# Side-chain swaps in a nanobody against a Flavobacteriaceae histidine kinase

The target was a histidine kinase from Flavobacteriaceae, possibly a single domain of it: METPNLNYINDLSGDNQEFKNKLIGILKRELPLEVELYENELKNGDYIQAALAVHKLKHKVSILGLEKSYYIASDYEDNLKEKSLVLKEDFENLLKAMQEFVIQL

The starting binder was a 116-residue nanobody (VHH): EVQLVESGGGLVQAGGSLRLFCAASGFTFELALMAWLRQAPGKRREWVALILGSGSTAYADSVKDRFTISRDNAKNTVSLQMNSLKPEDTAIYFCARLDLRGRLLWGQGTQVTVSS

Folding the sequences together gives this model.
Amino acid sequence: METPNLNYINDLSGDNQEFKNKLIGILKRELPLEVELYENELKNGDYIQAALAVHKLKHKVSILGLEKSYYIASDYEDNLKEKSLVLKEDFENLLKAMQEFVIQL
Amino acid sequence: EVQLVESGGGLVQAGGSLRLFCAASGFTFELALMAWLRQAPGKRREWVALILGSGSTAYADSVKDRFTISRDNAKNTVSLQMNSLKPEDTAIYFCARLDLRGRLLWGQGTQVTVSS
């Protein structure tokens, strides 16, 4: 089962702790805001805006080393554009895992 | 094959400006985190700026407010606008990226020399 990790971040930063800390800082600041945006757009029934919010979140999926889960997010984004909620639970479980991981950093 | 090619370096007087370019090929550029690093003679390589696929950026404190990293996903390029250059900015500048599989690649570098 694929889990969030720092492999992507560590390979880029090497032993440069300042660089790593700034990248983690971006994740800590932006991830909760982007999740909230997604949740609000979906709650309001604005499926196109929810898909745009999922699109932004895909970049964070990638940065957290979630190579396979990226495609789940991509498929869910496409489903939302067609007003379908197929993969919603899978995607939201992914977001929960990402937020829990980022809090502990 | 994945390649990163830096260009735009040269000799410039202190206070001047240069724009560096990095041409990327052989990977899914839109998703890649891109960075600029530099290495001055006798010093360790240090990061300068990063830009995420989302467009979010971060800068080393030494270049903040003077340098701007940007990306053009249509052209697969990253650039570094360097303003208010100082002699301590003299270095070889390297473009770097990390793909979704965790592979890290560096270019050959481009020399920037800032004279007083």

The site was mostly helical. On the target, it combined hydrophobic residues (Leu12, Phe19, Leu23, Ile63), two tyrosines (Tyr8, Tyr70) and polar side chains including Lys22, Glu30 and His59. Numbering runs sequentially along each chain, without an antibody scheme. All structures and outcomes here were computed, and no binding was measured.

In the starting model, the binder's CDR1 reached target Leu12 and Tyr70, while CDR2 lay against target Phe19, Leu23, Glu30, His59 and Ile63. CDR3 met target Tyr8, Leu12 and Glu67, and framework Asp61 formed a salt bridge with target Lys22. Each variant was built on the incumbent, the best design so far, and compared with it.

## The loops around target Tyr8, Ile26 and Ile63

Leu33Phe + Leu52Ile came out level with the starting design in the prediction, so the incumbent stayed. Binder position 33 traded packing on target Leu12 for Tyr8 and Ile63. Position 52 gave up target Ile63 and only grazed Ile26 and Lys60. Hydrophobic contact seems to have been redistributed with little net gain.

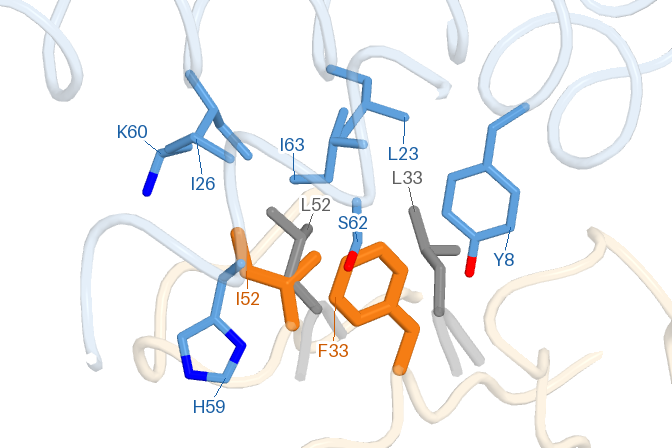
Leu33Phe + Leu52Ile near target Tyr8, Ile26 and Ile63, with old side chains in gray, new ones in orange and target residues in blue. Throughout, dashed lines are the polar contacts of just the one model drawn; the text follows the consensus of the predictions, so the two can differ.

Thr28Gln + Arg101Pro + Arg103Lys came out ahead in the prediction and became the incumbent. Binder Pro101 kept the arginine's packing on target Glu67, and both it and Lys103 gained backbone hydrogen bonds to target Tyr8. Binder Gln28, at a previously idle position, brushed target His55. Proline may have steadied CDR3 in a shape suited to those bonds, though no swap was tested alone.

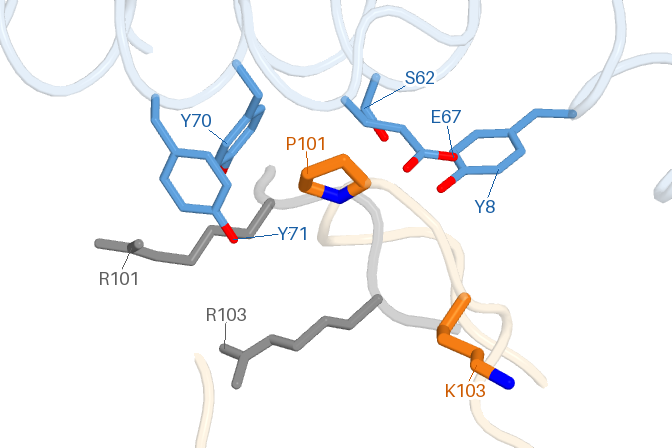
Arg101Pro + Arg103Lys near target Tyr8, Glu67 and Tyr70, with the old binder laid onto the new pose.

Leu52Val + Ser56Gly + Thr57Ile fell behind in the prediction and was dropped. The binder's Leu52 had by now spanned target Leu23, Ile26 and Ile63, whereas the shorter valine reached only Ile26. Gly56 bonded to target Glu30 through its backbone but lost the serine's packing on Ile26, and Ile57 made no lasting contact. The smaller side chains probably left this hydrophobic patch underfilled.

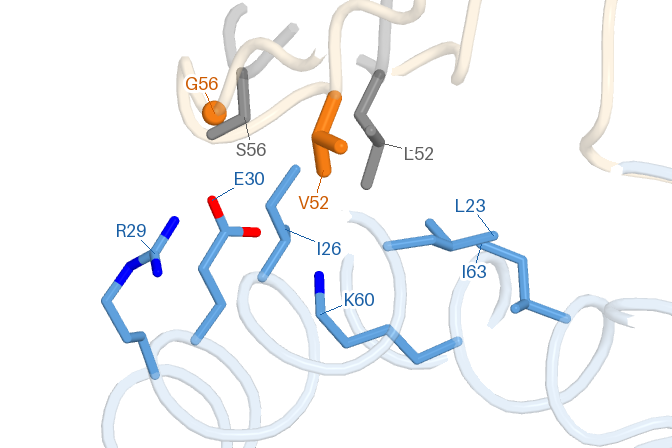
Leu52Val + Ser56Gly beside target Leu23, Ile26, Glu30 and Ile63.

With Ser56Met + Tyr59Leu + Leu98Met, the design again came out behind in the prediction. Binder Met56 packed on target Ile26 and Glu30, but had no hydroxyl to hydrogen-bond to the carboxylate. Position 59 lost its backbone bond to target Lys22, and Met98 kept target Tyr8 while exchanging Ile63 for Leu12. Giving up polar bonds for loose packing may have been the cost.

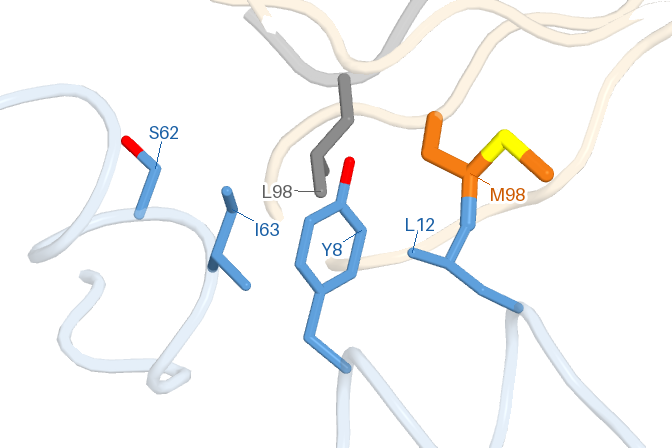
Leu98Met among target Tyr8, Leu12 and Ile63.

## CDR1 and CDR2 at target His55 and His59

Ala32Pro + Gly53Tyr came out far ahead in the prediction and was carried forward. The binder's Ala32 had hardly reached target His59, while proline packed on both His59 and Ile63. Tyr53 laid a ring against target His55, Lys56 and His59, where glycine had offered no steady contact. The binder's Glu30 also gained a hydrogen bond to target His59. Together the two rings appear to have covered an underused helix face, although their shares could not be separated.

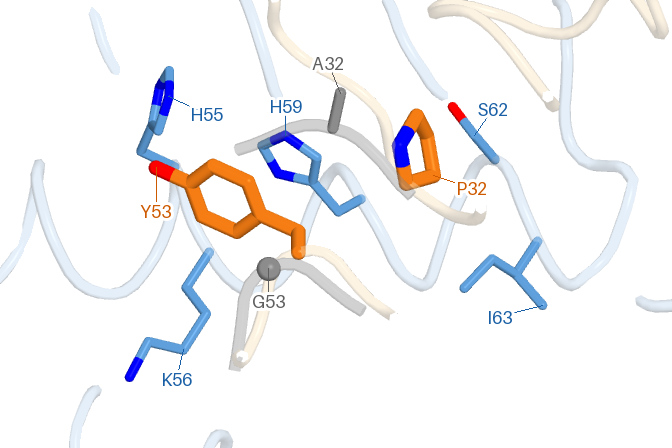
Ala32Pro + Gly53Tyr against target His55, Lys56, His59 and Ile63.

## The flanks at target Glu30 and Tyr70

Ser56Arg + Pro101Leu landed far behind this new incumbent in the prediction. Binder Arg56 replaced the serine's hydrogen bond to target Glu30 with a salt bridge, but brought its positive charge close to target Arg29. Pro101 had been packing on target Tyr70 and Tyr71, with a backbone bond to Ser62. Leucine kept only Tyr71 and bonded to target Tyr8 instead. Charge repulsion and a looser CDR3 were both plausible causes.

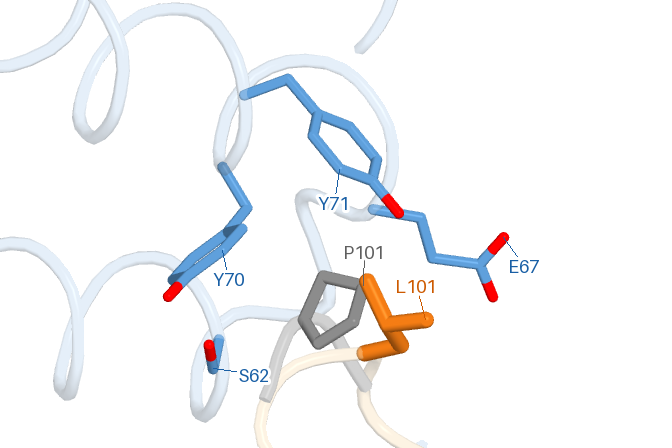
Pro101Leu near target Ser62, Tyr70 and Tyr71.

Ala35Pro + Ser54Asp + Ser56Arg also came out far behind in the prediction. Binder Pro35 added target Phe19 to its contact with Leu12, but Asp54 lost the serine's hydrogen bond to target Glu30, as might be expected when two acids meet. Arg56 again paired with target Glu30 close to Arg29, and this time lost Ile26. The compact, neutral serines seem better suited to this mix of charges.

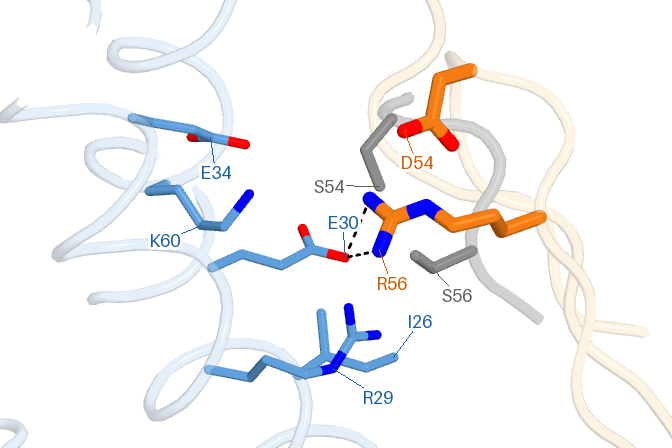
Ser54Asp + Ser56Arg facing target Ile26, Arg29, Glu30 and Glu34.

The prediction put Leu98Asn + Leu100Phe + Leu104Phe behind the incumbent. Binder Asn98 gained hydrogen bonds with target Tyr8 but lost the leucine's packing on Ile63. Phe100 left target His59 and spread over Ser62, Leu66, Glu67 and Tyr70, while Phe104 kept target Leu12 and lost Asp11. The new contacts apparently did not repay the loss of His59 and Ile63.

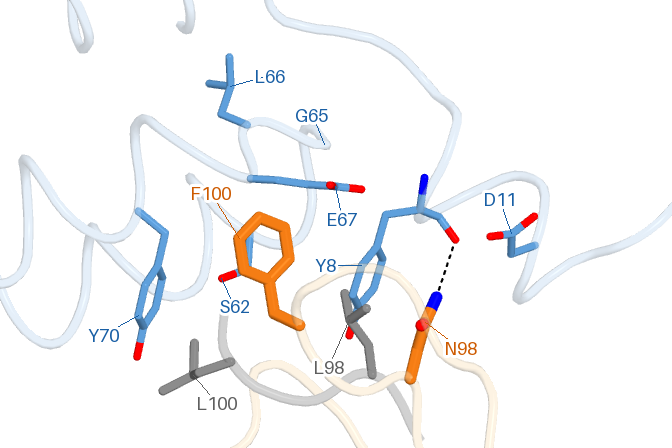
Leu98Asn + Leu100Phe near target Tyr8, Ser62, Leu66 and Tyr70.

## Either side of target His59

Pro32Ala + Leu100Ile + Lys103Glu came out far behind in the prediction, and the pose shifted. Back as alanine, binder position 32 lost target Ile63 and scarcely met His59. Ile100 lost the leucine's packing on target His59 and Tyr70, while position 103 only skimmed target Tyr8 with either charge. The binder's Glu30 lost its bonds to target His55 and His59, suggesting that the surrounding packing had helped to position it.

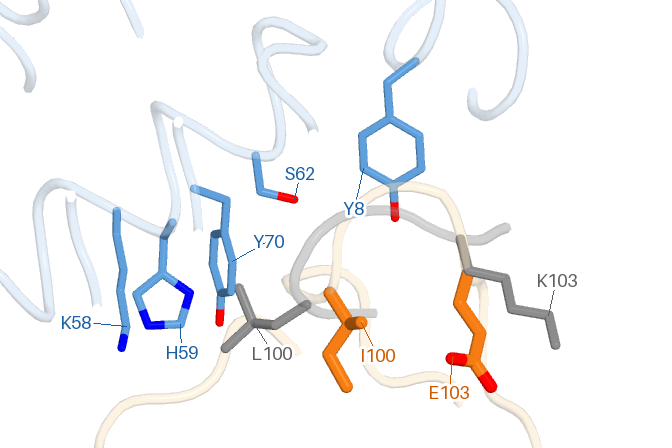
Leu100Ile + Lys103Glu near target Tyr8, His59, Ser62 and Tyr70.

Tyr59Leu + Leu100Gln drew level in the prediction and was not kept. Binder Leu59 retained the backbone bond to target Lys22, which needs no particular side chain. Gln100 packed on target His59 and Tyr70 as leucine had. Reach may therefore matter more than hydrophobicity at position 100, since glutamine, like leucine, is unbranched next to the backbone.

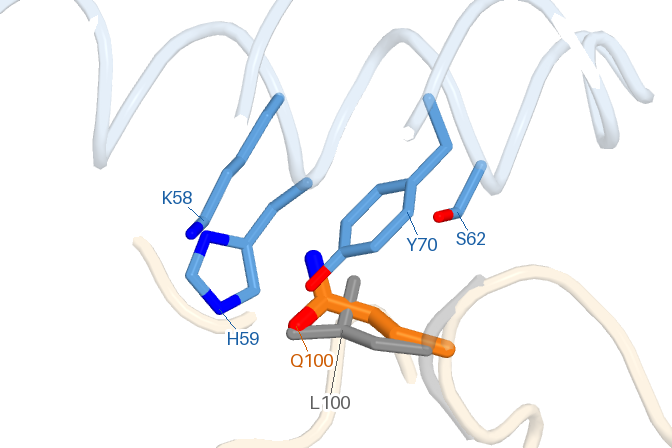
Leu100Gln between target His59 and Tyr70.

Pro32Leu + Ser54Val left the design far behind in the prediction. Binder Leu32 still packed on target His59 but missed Ile63. Val54, lacking a hydroxyl, lost the hydrogen bond to target Glu30 and made only glancing contact with it and Glu34. In CDR3, Leu100 lost target His59 and Pro101 lost its bond to target Ser62, so the disturbance seems to have spread between loops.

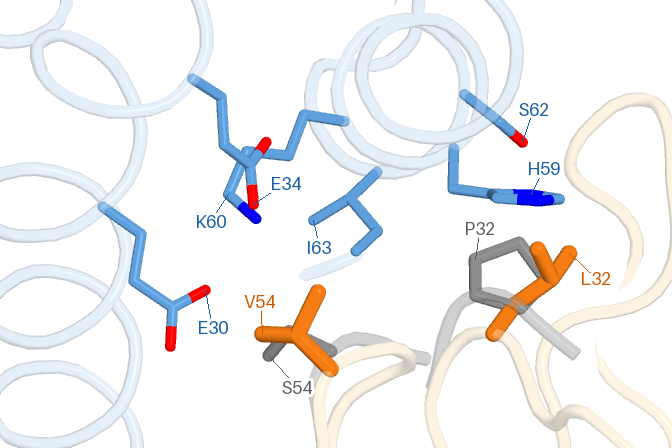
Pro32Leu + Ser54Val near target Glu30, Glu34, His59 and Ile63.

Pro32Phe + Tyr53Ser was likewise far behind in the prediction, with a shifted pose. Neither new residue held a steady contact, so the packing that both positions had made around target His59 disappeared. The binder's Glu30 also lost its bonds to the target histidines. Phenylalanine was probably too bulky for the proline's place, and serine too short to stand in for tyrosine.

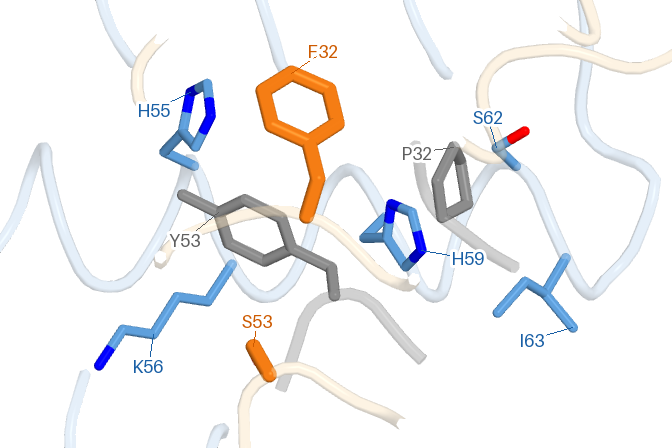
Pro32Phe + Tyr53Ser beside target His55, Lys56, His59 and Ile63.

Pro32Asp + Leu33Pro + Leu104Thr came out far behind in the prediction and also moved the pose. Binder Asp32 hydrogen-bonded to target His55 and His59, but the binder's Glu30 lost those same partners. Pro33 left target Leu12 and Leu23 for His59, and Thr104 traded packing on target Asp11 and Leu12 for a bond to Tyr8. In effect, the new acid appeared to displace an existing one while hydrophobic packing was surrendered.

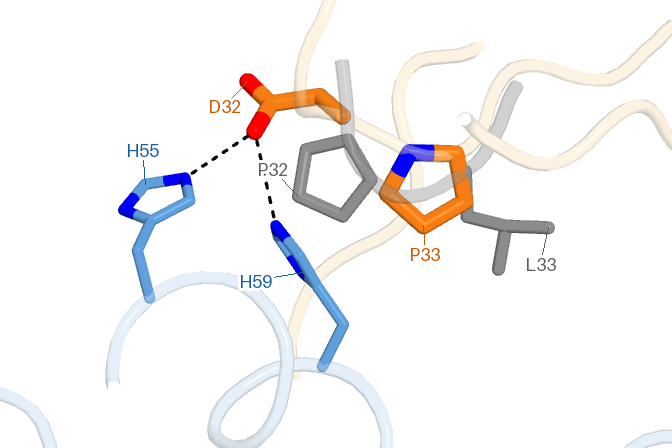
Pro32Asp + Leu33Pro near target His55 and His59, with the old binder laid onto the new pose.

Tyr53Arg + Leu100Ile slipped behind in the prediction. Binder Arg53 kept target His59 but lost the tyrosine's contacts with His55 and Lys56, and Ile100 kept target Tyr70 but lost His59. A flexible cation is probably a poor substitute for a flat ring beside a lysine, though the branched isoleucine could also have contributed.

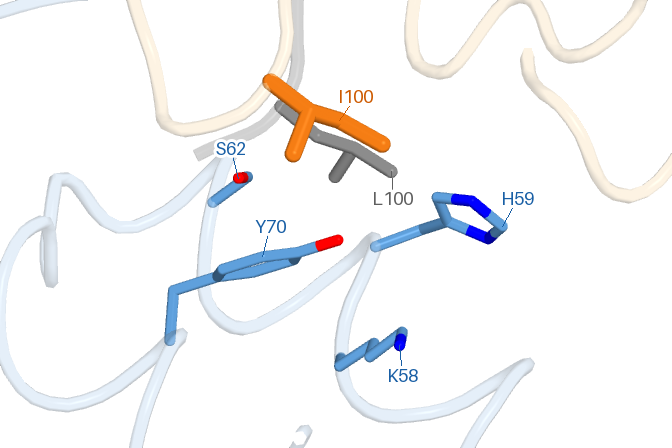
Leu100Ile near target His59, Ser62 and Tyr70.

## The hydrophobic centre and its rim

Leu33Ile + Leu98Tyr came out behind in the prediction. Binder Ile33 added target Tyr8 and Ile63 to its packing on Leu12 and Leu23. Tyr98 stayed on target Tyr8 and gained hydrogen bonds to it and Asp11, but gave up Ile63. Nearby, binder Leu100 lost target His59 and Pro101 lost target Ser62. Richer contacts at the swapped positions may have come at the expense of the rest of CDR3.

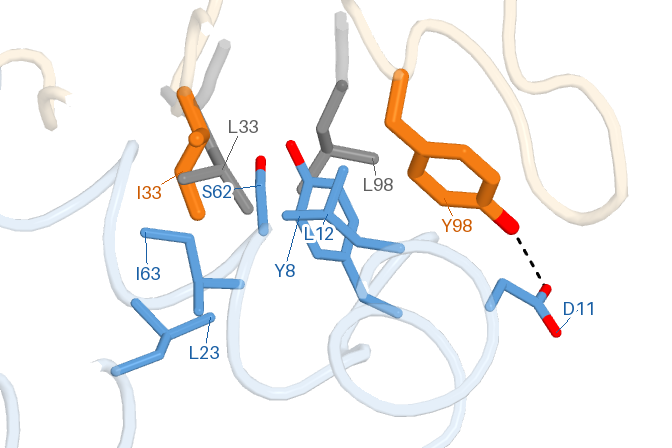
Leu33Ile + Leu98Tyr among target Tyr8, Asp11, Leu12, Leu23 and Ile63.

Phe29Ser + Leu31Tyr came out ahead in the prediction and took over as the incumbent. Binder position 29 had no steady target contact before or after, and Tyr31 touched target His59 as lightly as leucine had. A little packing was even lost elsewhere. The contacts did not explain the gain, and an effect on the shape of CDR1 was only a possibility.

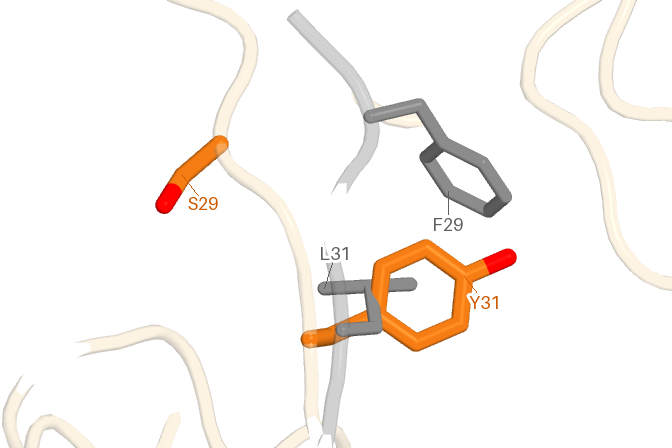
Phe29Ser + Leu31Tyr, with no target residue close enough to be drawn.

Glu30Arg + Leu50Arg + Tyr53Phe fell far behind in the prediction and yielded no reliable pose, so its contacts could not be read. In the incumbent, the binder's Glu30 bonded to target His55 and His59, Leu50 packed on target Phe19, and Tyr53 covered both histidines and target Lys56. Reversing one charge and placing another on a hydrophobic patch were likelier culprits than removing a hydroxyl, but none was isolated.

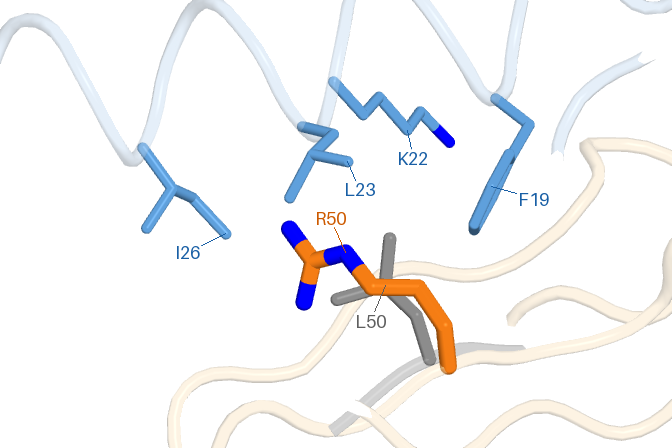
Leu50Arg near target Phe19, Lys22, Leu23 and Ile26.

Pro32Ile + Leu33Phe + Gly102Trp ended up behind in the prediction. Binder Ile32 preserved the proline's contacts with target His59 and Ile63, and Phe33 added Ile63 to Leu12 and Leu23. Trp102 packed on target Tyr8, Glu67, Tyr70 and Tyr71, but lost the glycine's backbone bond to Tyr8. Binder Tyr53 also came away from target His55 and Lys56, and Leu52 from target Leu23, so the added bulk may have unseated CDR2.

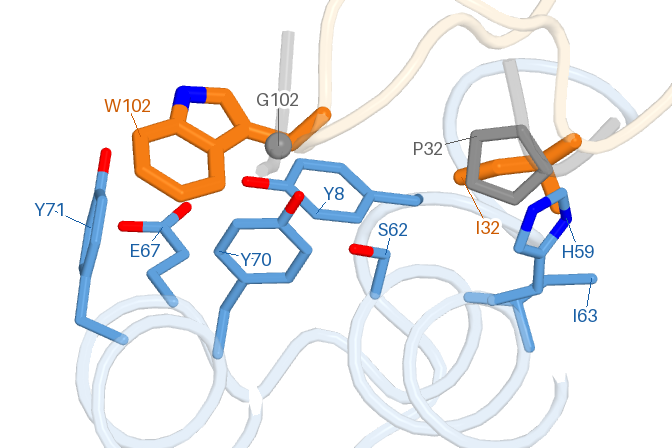
Pro32Ile + Gly102Trp near target Tyr8, His59, Ile63, Tyr70 and Tyr71.

For Ser54Thr + Gly102Ala, the prediction was about level, and the incumbent remained. Binder Thr54 kept the hydrogen bond to target Glu30 and added packing there. Ala102 kept the backbone bond to target Tyr8 while packing on Tyr8 and Glu67. Binder Tyr53 exchanged target His55 for Glu34. Both positions seemed to tolerate an extra methyl group that left their hydrogen bonds intact.

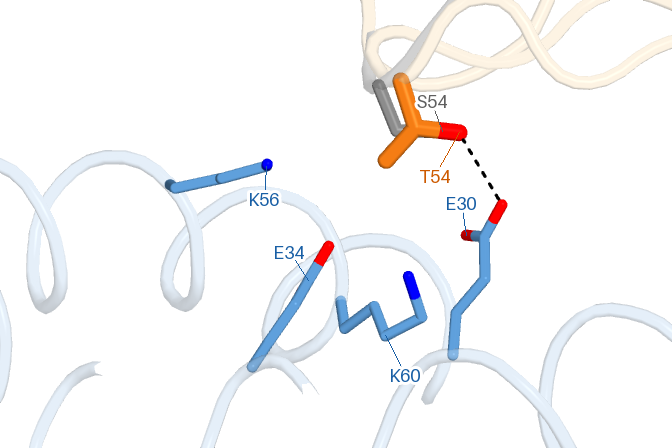
Ser54Thr near target Glu30, Glu34 and Lys56.

## What the predictions favor at this site

The best design carried Thr28Gln + Phe29Ser + Leu31Tyr + Ala32Pro + Gly53Tyr + Arg101Pro + Arg103Lys. It came out far ahead of the start in the prediction, with a confidently modelled interface.

Its sequence was: EVQLVESGGGLVQAGGSLRLFCAASGFQSEYPLMAWLRQAPGKRREWVALILYSGSTAYADSVKDRFTISRDNAKNTVSLQMNSLKPEDTAIYFCARLDLPGKLLWGQGTQVTVSS

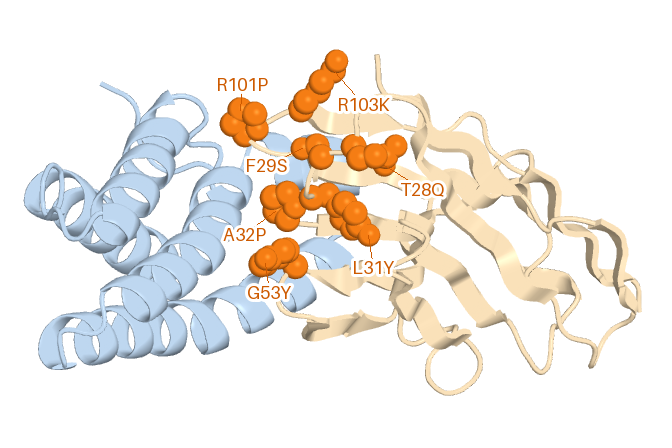
The whole final complex, with the target in pale blue, the binder in pale orange and side chains that differ from the start as orange spheres.

The predictions favored close cover of target His55, His59 and Ile63, with a compact proline at binder position 32, tyrosine at 53 and glutamate at 30 to bond to the histidines. Every variant that replaced Pro32 or Tyr53 came out behind, although always alongside other swaps.

At the hydrophobic centre, they favored leucine-sized side chains at binder positions 33, 50, 52, 98 and 104, covering target Tyr8, Leu12, Phe19, Leu23, Ile26 and Ile63. Each replacement of Leu98 lost target Ile63. The framework contributed too, with Trp47 on target Phe19, Trp106 on target Leu12, and salt bridges from Arg44 and Asp61 to target Asp15 and Lys22, respectively.

On the flanks, target Glu30 was best served by small hydroxyl side chains: serine or threonine at binder position 54 and serine at 56. The CDR3 tip favored leucine or glutamine at 100 to span target His59 and Tyr70, proline at 101, and glycine or alanine at 102 to keep the backbone bond to target Tyr8.

The predictions argued against an acid facing target Glu30, an arginine beside target Arg29, charge on the Phe19 patch, and extra bulk or hydrogen bonds gained by giving up the packing on target His59 and Ile63.